The target is a response regulatory domain-containing protein from Planctomycetota.

Target sequence: MENKKILLADDENNIVQVMAAKLRNNGFEVLTAEDSPEAYNLYCNQKPDAIVIDYELIEQLGKKAETIDVPMIILTTKDVKLKKNFTERLNKPFSPKELLTYVENVLTVSASK

Starting minibinder sequence: NSGLTKEERIRLAQRKLREAHKEFKKLVKKLGDKVDEDLRREIKFAKKVYADFINSKSENSLILVYLYTLEVIEELKEELKKN

Here is the predicted structure of the unmutated complex.
């Protein structure tokens, strides 16, 4: 799924930098956000194909998160119960290869359906 | 490590990352010029993220780079088996 656009949202800039670099090196266009308003604005205006977002940031969106209609990977340190809108959970700590695999998988499943 | 302070966890993660980076460098030296372009790019990226993050105060970032370094180490070991 090269040339797809991924929105990465996490308030830890170092994590965002490593994740973005891994995805860009594997052919993805990557948008980055450090807070919930920025993430939602990019979602609305740039139309990413998938969103990778920290649990705390997606929680802050509240009901706006229910309007998101692209696959989402939620990054979390805990076993939280996902709402039905969310596609996948990726537990911290994770490796950049695991992130890449999750992103490829959610885009492949979406494309085949 | 649930009994460690935040600062102790960061120092532990930094130590683990430094130790992994040493092993990574040893394997790169053993391979020399016997790597394809994809692995060469991976090696270059691994060096960059180590340099960028070894002094980070974020446990999550240090663990992320540590796990990445371990992934590259396994790829280097597999390449050495071919040679």
């Amino acid at each position: 799924m090269e040339n797809k656009k991924i929105l990465l949202a996490d308030d830890e800039n170092n994590i965002v930098q490593v994740m973005a670099a891994k995805l860009r090196n594997n052919g993805f266009e990557v948008l980055t956000a450090e807070d919930s308003p920025e993430a939602y604005n990019l979602y609305c205006n740039q139309k990413p194909d998938a969103i990778v977002i920290d649990y705390e940031l997606i929680e802050q969106l509240g009901k706006k998160a229910e309007t998101i209609d692209v696959p989402m990977i939620i990054l979390t340190t805990k076993d939280v119960k996902l709402k039905k809108n969310f596609t996948e959970r990726l537990n911290k700590p994770f490796s950049p290869k695991e992130l890449l695999t999750y992103v490829e998988n959610v885009l492949t499943v979406s494309a085949s359906k | 490590n649930s009994g460690l302070t935040k600062e102790e966890r960061i120092r532990l993660a930094q130590r683990k990352l430094r130790e992994a980076h040493k092993e990574f460098k040893k394997l790169v030296k053993k391979l020399g010029d016997k790597v394809d372009e994809d692995l060469r790019r991976e090696i270059k990226f691994a060096k960059k993220v180590y340099a960028d993050f070894i002094n980070s105060k974020s446990e999550n970032s240090l663990i992320l780079v540590y796990l990445y370094t371990l992934e590259v180490i396994e790829e280097l070991k597999e390449e050495l088996k071919k040679n």

All structures and binding effects described here come from computation rather than measurement.

## Variant 1: F53L

What happens when F53, in the binder's second helix, becomes leucine?

Prediction: Binding is greatly improved. Phenylalanine and leucine both pack against target N14, so the contacts alone do not explain the gain. Perhaps the rigid ring is too bulky beside this small polar residue, and leucine lets the helix settle more comfortably. This variant becomes the working design.

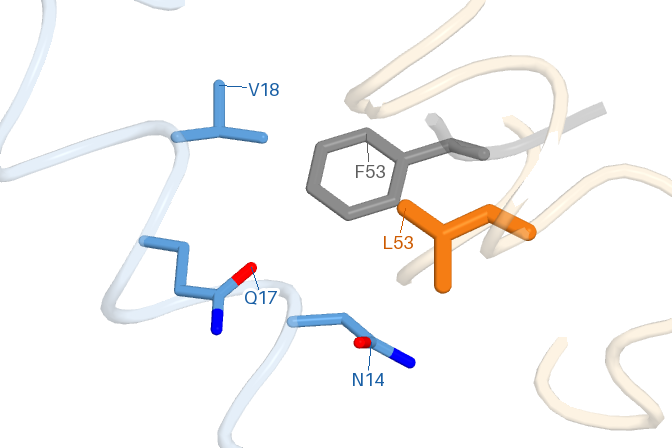
F53L near target N14, Q17 and V18, with the old side chain in gray, the new one in orange and target residues in blue. Each close-up shows one of several predicted models, with close polar atoms joined by dashes; some don't hold up in repeat predictions, and the text doesn't count them.

## Variant 2: L64I and T69I

How does the binder's third helix respond to L64I and T69I together?

Prediction: The pair outperforms the working design in silico and is kept. Binder L64 packs on target I15, V18, F94 and P96, whereas isoleucine touches I15, P93 and F94, a largely hydrophobic patch that may suit its branched shape. Position 69 has no steady target contact before or after. Elsewhere, binder F45 reaches target Q17, binder V49 meets target V18, and binder S61 hydrogen-bonds to target E12. Neither mutation can be credited alone.

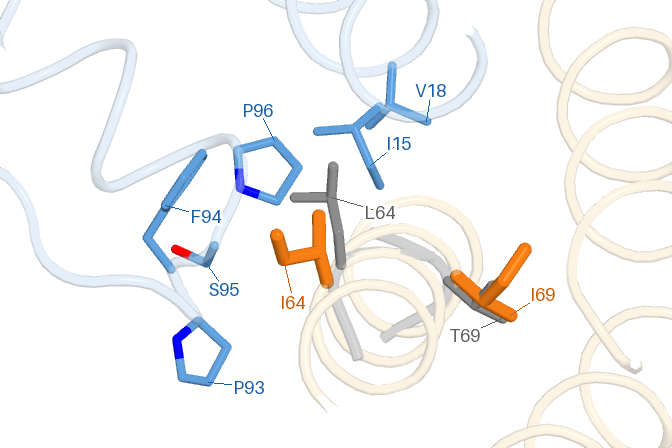
L64I and T69I, with target I15, V18, P93, F94 and P96.

## Variant 3: N60I and V65F

What do N60I and V65F do in that same helix?

Prediction: Together they boost binding, and both are carried forward. Isoleucine at binder position 60 keeps the asparagine's contact with target K92 and adds T77. Binder F65 reaches target V18, which the shorter valine does not, while binder V49 loses its contact there. The added nonpolar packing may account for the gain, though the two contributions cannot be separated.

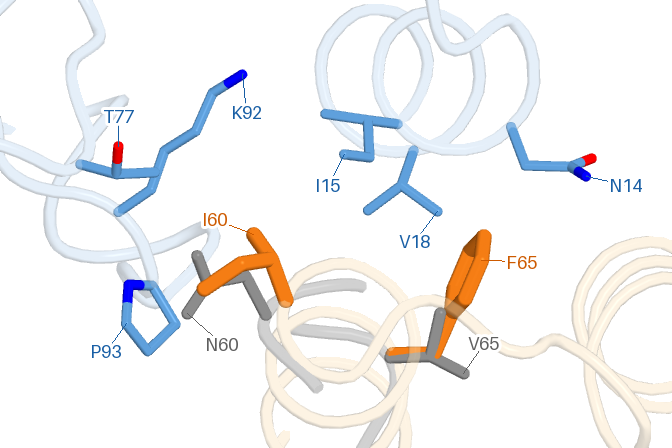
N60I and V65F, with target V18, T77 and K92.

## Variant 4: D38S, A46V, A51V and N83Q

What follows from D38S, A46V and A51V in the binder's second helix, plus N83Q at its C-terminus?

Prediction: The set is helpful and joins the working design. Of the mutated positions, only 38 comes to touch the target, with serine grazing N25. Binder E42 also begins to pack on target N25, while binder S61 and F65 lose their packing on target I15 and V18, respectively. These small shifts do not identify which mutation matters.

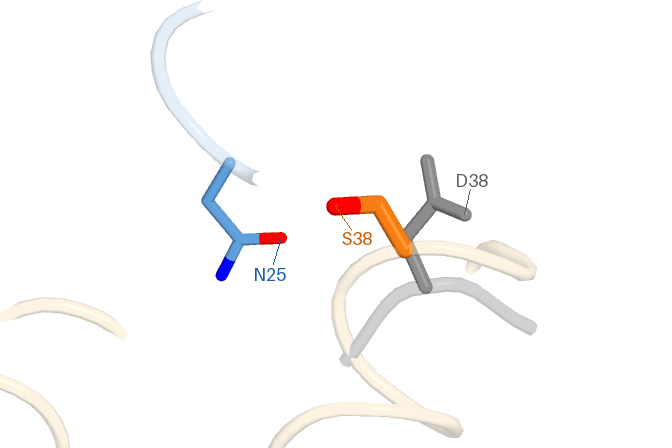
D38S beside target N25.

## Variant 5: E71Y

How does tyrosine compare with glutamate at position 71, in the binder's third helix?

Prediction: Binding is sharply reduced, and the mutation is dropped. Binder E71 forms a salt bridge with target K22, packs on P96 and K97, and hydrogen-bonds to the K97 backbone. With tyrosine, the complex has no reliably predicted arrangement. A likely reason is that a neutral ring cannot replace a carboxylate that both pairs with lysine and accepts a backbone hydrogen bond.

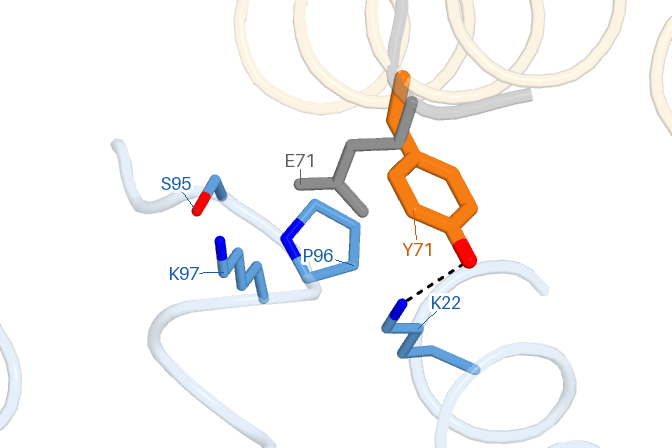
E71Y, with target K22, P96 and K97.

## Variant 6: L53A

What happens if binder L53 is shortened to alanine?

Prediction: The mutation improves binding and is retained. Leucine packs on target N14, whereas alanine only brushes it. Hydrogen bonds appear elsewhere: from the backbone of binder S38 and from binder R41 to target N25, and from binder S58 to target E12. Less bulk at position 53 may let the binder sit where these polar groups can meet.

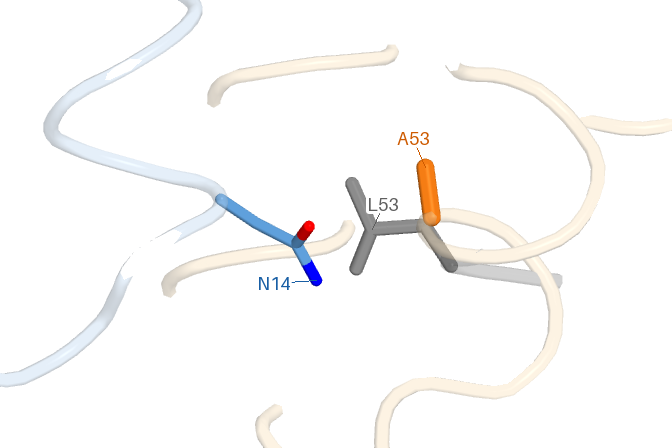
L53A beside target N14.

## Variant 7: Y68M

What is the effect of methionine in place of Y68, in the binder's third helix?

Prediction: Y68M underperforms in silico, so tyrosine stays. The ring spans target V18, A21 and P96, while methionine keeps V18 and P96 but misses A21. Binder F65 picks up target N14, but target N25 loses the backbone hydrogen bond from binder S38 and the packing from binder E42. A broad ring probably covers this nonpolar surface better than a slender, flexible chain.

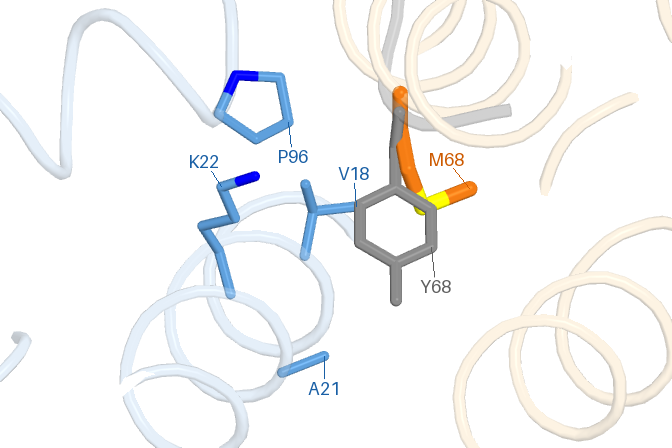
Y68M, with target V18, A21 and P96.

## Variant 8: E42H, D52E, I60L and E71K

How does the binder fare with E42H and D52E in its second helix and I60L and E71K in its third?

Prediction: The combination severely impairs binding and is discarded. In the working design, E42 packs on target N25, D52 grazes target N14, I60 lies against target K92 and P93, and E71 pairs with target K22. The variant cannot be placed on the target with confidence. E71K is a plausible cause, since it puts a positive charge near target K22 and K97, but the other mutations may contribute.

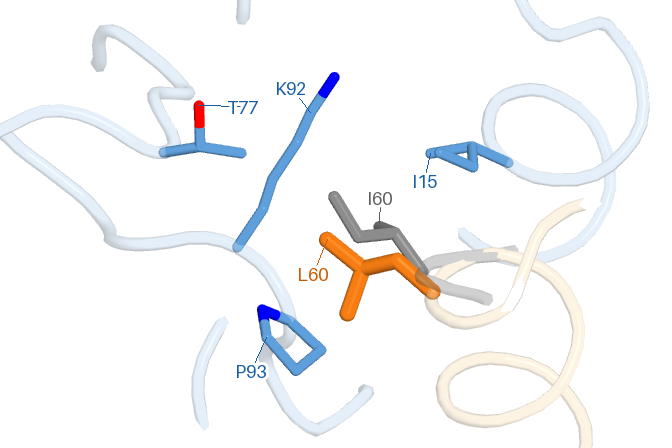
I60L with target K92 and P93, shown with the variant laid onto the earlier design's pose.

## Variant 9: S61K

What does lysine do in place of S61, early in the binder's third helix?

Prediction: S61K is very harmful and is not adopted. Serine lightly touches target E12, N14 and I15. Lysine forms a salt bridge with E12 and packs on I15, which looks attractive locally, yet binder S38 and R41 lose their hydrogen bonds to target N25. The long side chain may push the binder out of position, costing more than the charge pair returns.

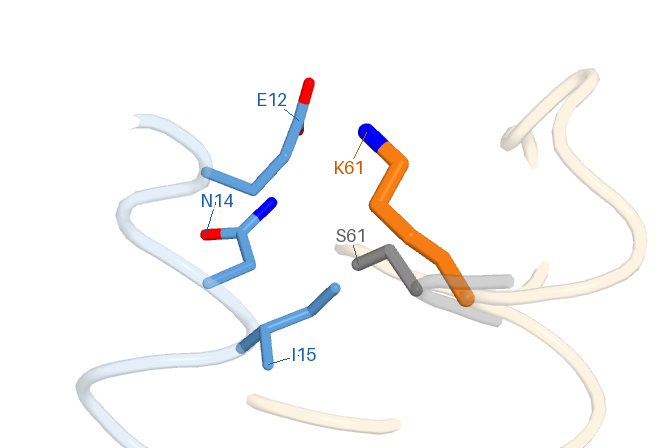
S61K, with target E12, N14 and I15.

## Variant 10: I60T

How does threonine serve in place of binder I60?

Prediction: Binding is essentially unchanged, and the working design keeps isoleucine. Both side chains pack on target K92 and P93. Threonine shares isoleucine's branching next to the backbone, which may be enough to preserve the fit despite its polar hydroxyl.

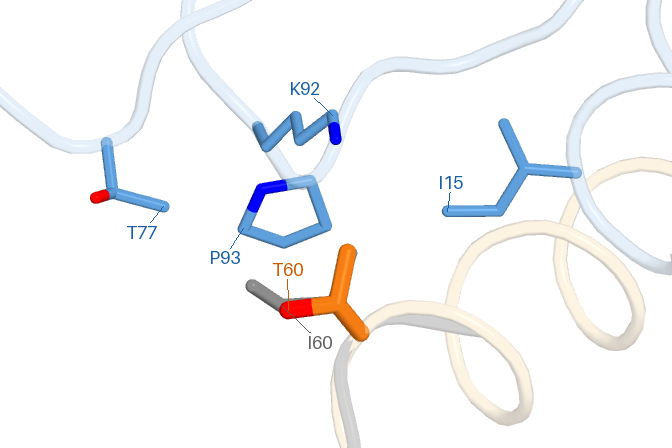
I60T, with target K92 and P93.

## Variant 11: I60V

And what about valine in place of binder I60?

Prediction: The swap is harmless but brings no clear gain, so isoleucine again stays. Valine, shorter by one carbon, holds on to target K92 and loses P93. Taken with the threonine result, this suggests that position 60 has some latitude in size and polarity.

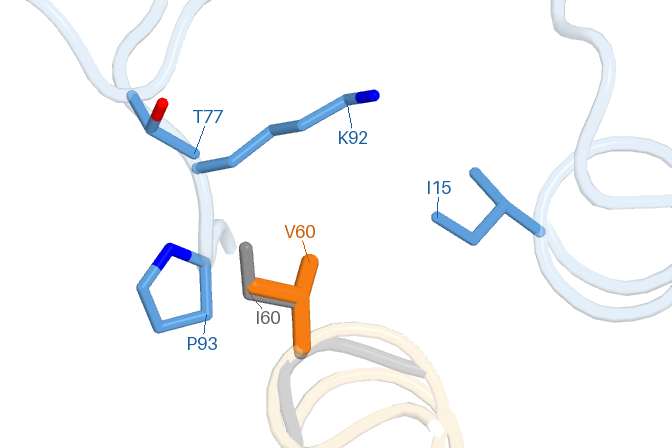
I60V, with target K92 and P93.

## Variant 12: S38N and R41V

What comes of pairing S38N with R41V in the binder's second helix?

Prediction: Binding stays about level, and the pair is not carried forward. Binder N38 retains the backbone hydrogen bond to target N25, but its side chain packs there where serine's makes a hydrogen bond. Binder V41 only skims N25, giving up the arginine's hydrogen bond. These side-chain bonds therefore seem dispensable, perhaps because water competes for them.

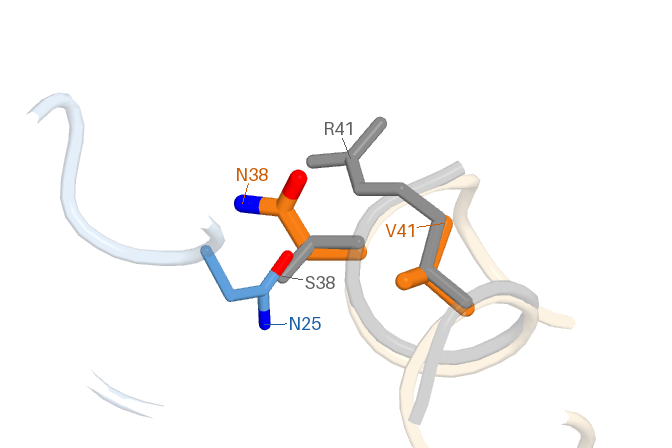
S38N and R41V beside target N25.

## Variant 13: L67K and E71S

What happens with L67K and E71S, a turn apart on the binder's third helix?

Prediction: They diminish binding and are set aside. Lysine at 67 packs on target S95 as leucine does, but serine at 71 makes no steady contact, giving up target K22, P96 and K97. Binder E42, F65 and Y68 also lose their packing on target N25, V18 and A21, respectively. Losing the glutamate is a likely explanation, although the new positive charge could play a part.

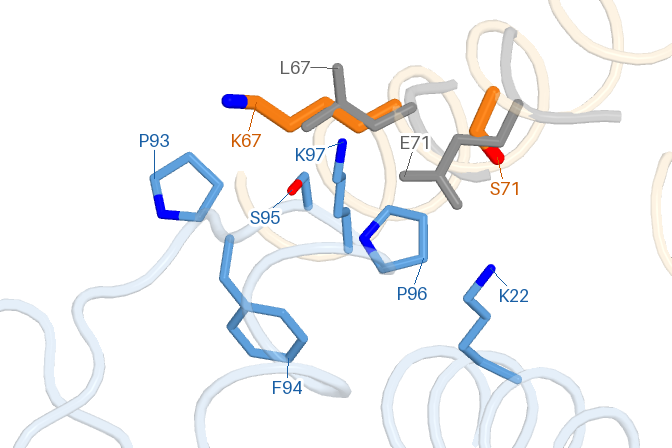
L67K and E71S, with target K22, S95, P96 and K97.

## Variant 14: A53G

How does glycine compare with alanine at binder position 53?

Prediction: Binding is reduced, so alanine remains. The light touch on target N14 disappears, although binder F65 now packs there. Binder Y68 loses target A21, and the hydrogen bonds from the S38 backbone and R41 to target N25 go too. Shrinking this position apparently helps only as far as alanine, perhaps because glycine's flexibility destabilizes the helix.

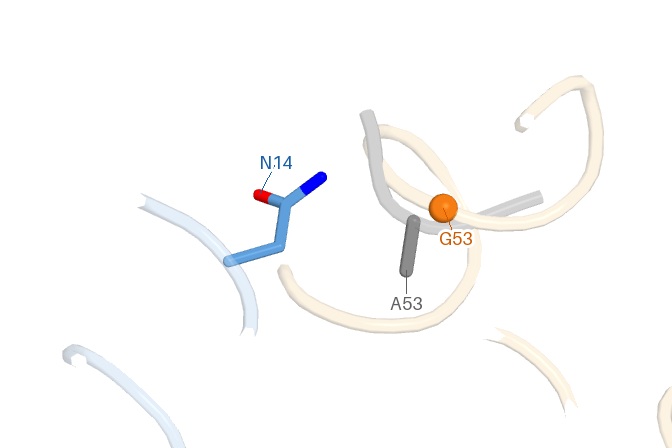
A53G beside target N14.

## Variant 15: F45W

What does tryptophan do in place of F45, in the binder's second helix?

Prediction: The variant underperforms by a wide margin in silico and is dropped. Phenylalanine packs on target Q17, V18 and A21, whereas tryptophan misses V18. Binder Y68 also loses target A21, and binder S38 loses its backbone hydrogen bond to target N25. The larger ring probably sits less closely against this target helix and disturbs the packing nearby.

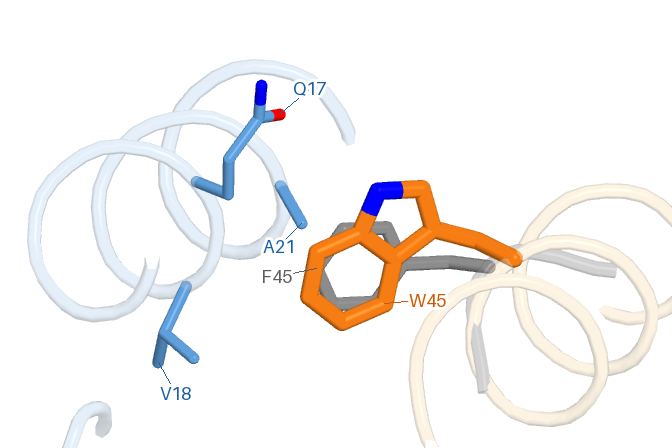
F45W, with target Q17, V18 and A21.

## Variant 16: S38E and E71W

How do the binder mutations S38E and E71W act together?

Prediction: Binding is strongly impaired, and neither mutation is kept. Binder E38 merely grazes target N25, without serine's hydrogen bonds. Binder W71 packs on target K22, P96 and K97 but lacks the glutamate's salt bridge and backbone hydrogen bond. Binder E42 and E75 now form salt bridges with target K22, and binder Y68 packs on it, while binder R41 and E42 leave target N25 and binder I64 leaves target V18. The new charge pairs apparently cannot make up for the losses, though the blame cannot be assigned to one mutation.

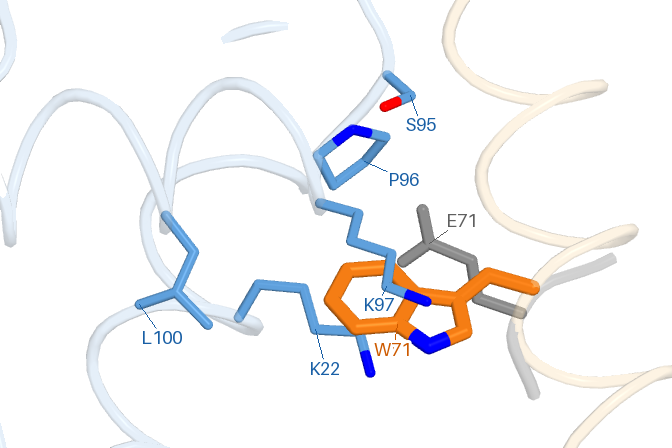
E71W, with target K22, P96 and K97.

## Variant 17: S58A and E74Q

What is the effect of S58A, in a binder loop, combined with E74Q in the third helix?

Prediction: The pair is roughly neutral, and the working design stands. Alanine cannot make serine's hydrogen bond to target E12 and only brushes that residue, while binder S61 gains packing on target I15. Position 74 has no steady target contact in either form. The loop's hydrogen bond seems to contribute little, or to be easily offset.

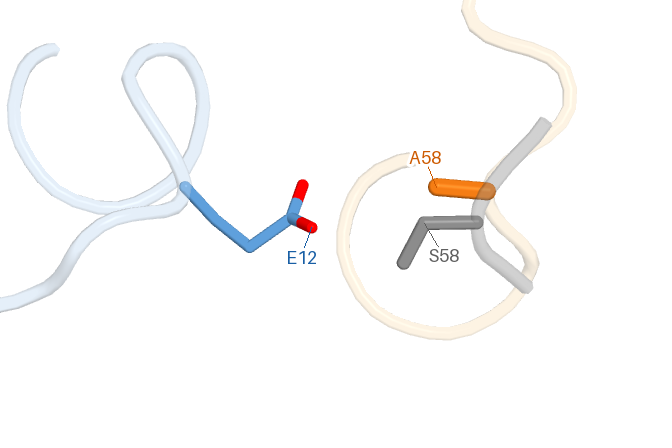
S58A beside target E12.

## What this target wants

The best design is variant 6, which carries D38S, A46V, A51V, F53A, N60I, L64I, V65F, T69I and N83Q. Its predicted binding is much improved over the start, and its interface is modelled with confidence.

Final sequence: NSGLTKEERIRLAQRKLREAHKEFKKLVKKLGDKVDESLRREIKFVKKVYVDAINSKSEISLIIFYLYILEVIEELKEELKKQ

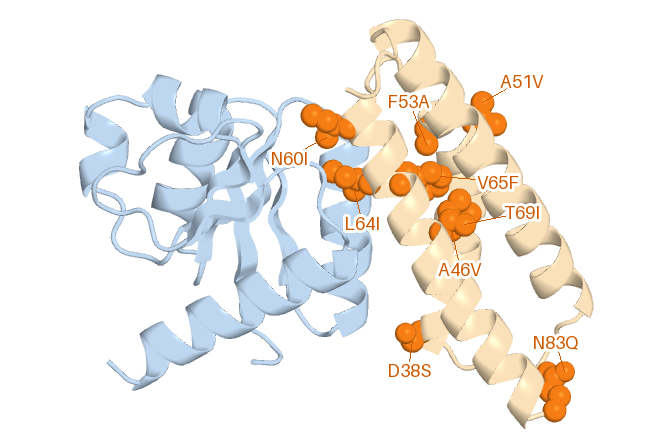
The final complex, with the target in pale blue, the binder in pale orange and side chains that differ from the start as orange spheres.

The predictions favor a hydrophobic center in which binder F45, I64, F65 and Y68 gather around target V18, with I64 extending to target I15, P93 and F94. Phenylalanine is preferred to tryptophan at 45, and tyrosine to methionine at 68. Binder I60, I63 and L67 line the target's loop from K92 to S95, and position 60 accepts isoleucine, valine or threonine.

Beside this center, the predictions favor glutamate at binder position 71, where it pairs with target K22 and bonds to the K97 backbone. Every variant that replaces it is predicted to bind less well, although only tyrosine is tested alone. Near target N14, small side chains are favored: alanine at binder position 53 and serine over lysine at 61. The side-chain hydrogen bonds from binder positions 38, 41 and 58 appear more negotiable.

The changes to avoid, by these predictions, are removing the charge at 71, enlarging the ring at 45, placing bulk or glycine at 53, and adding a long lysine at 61, even when it offers a new salt bridge.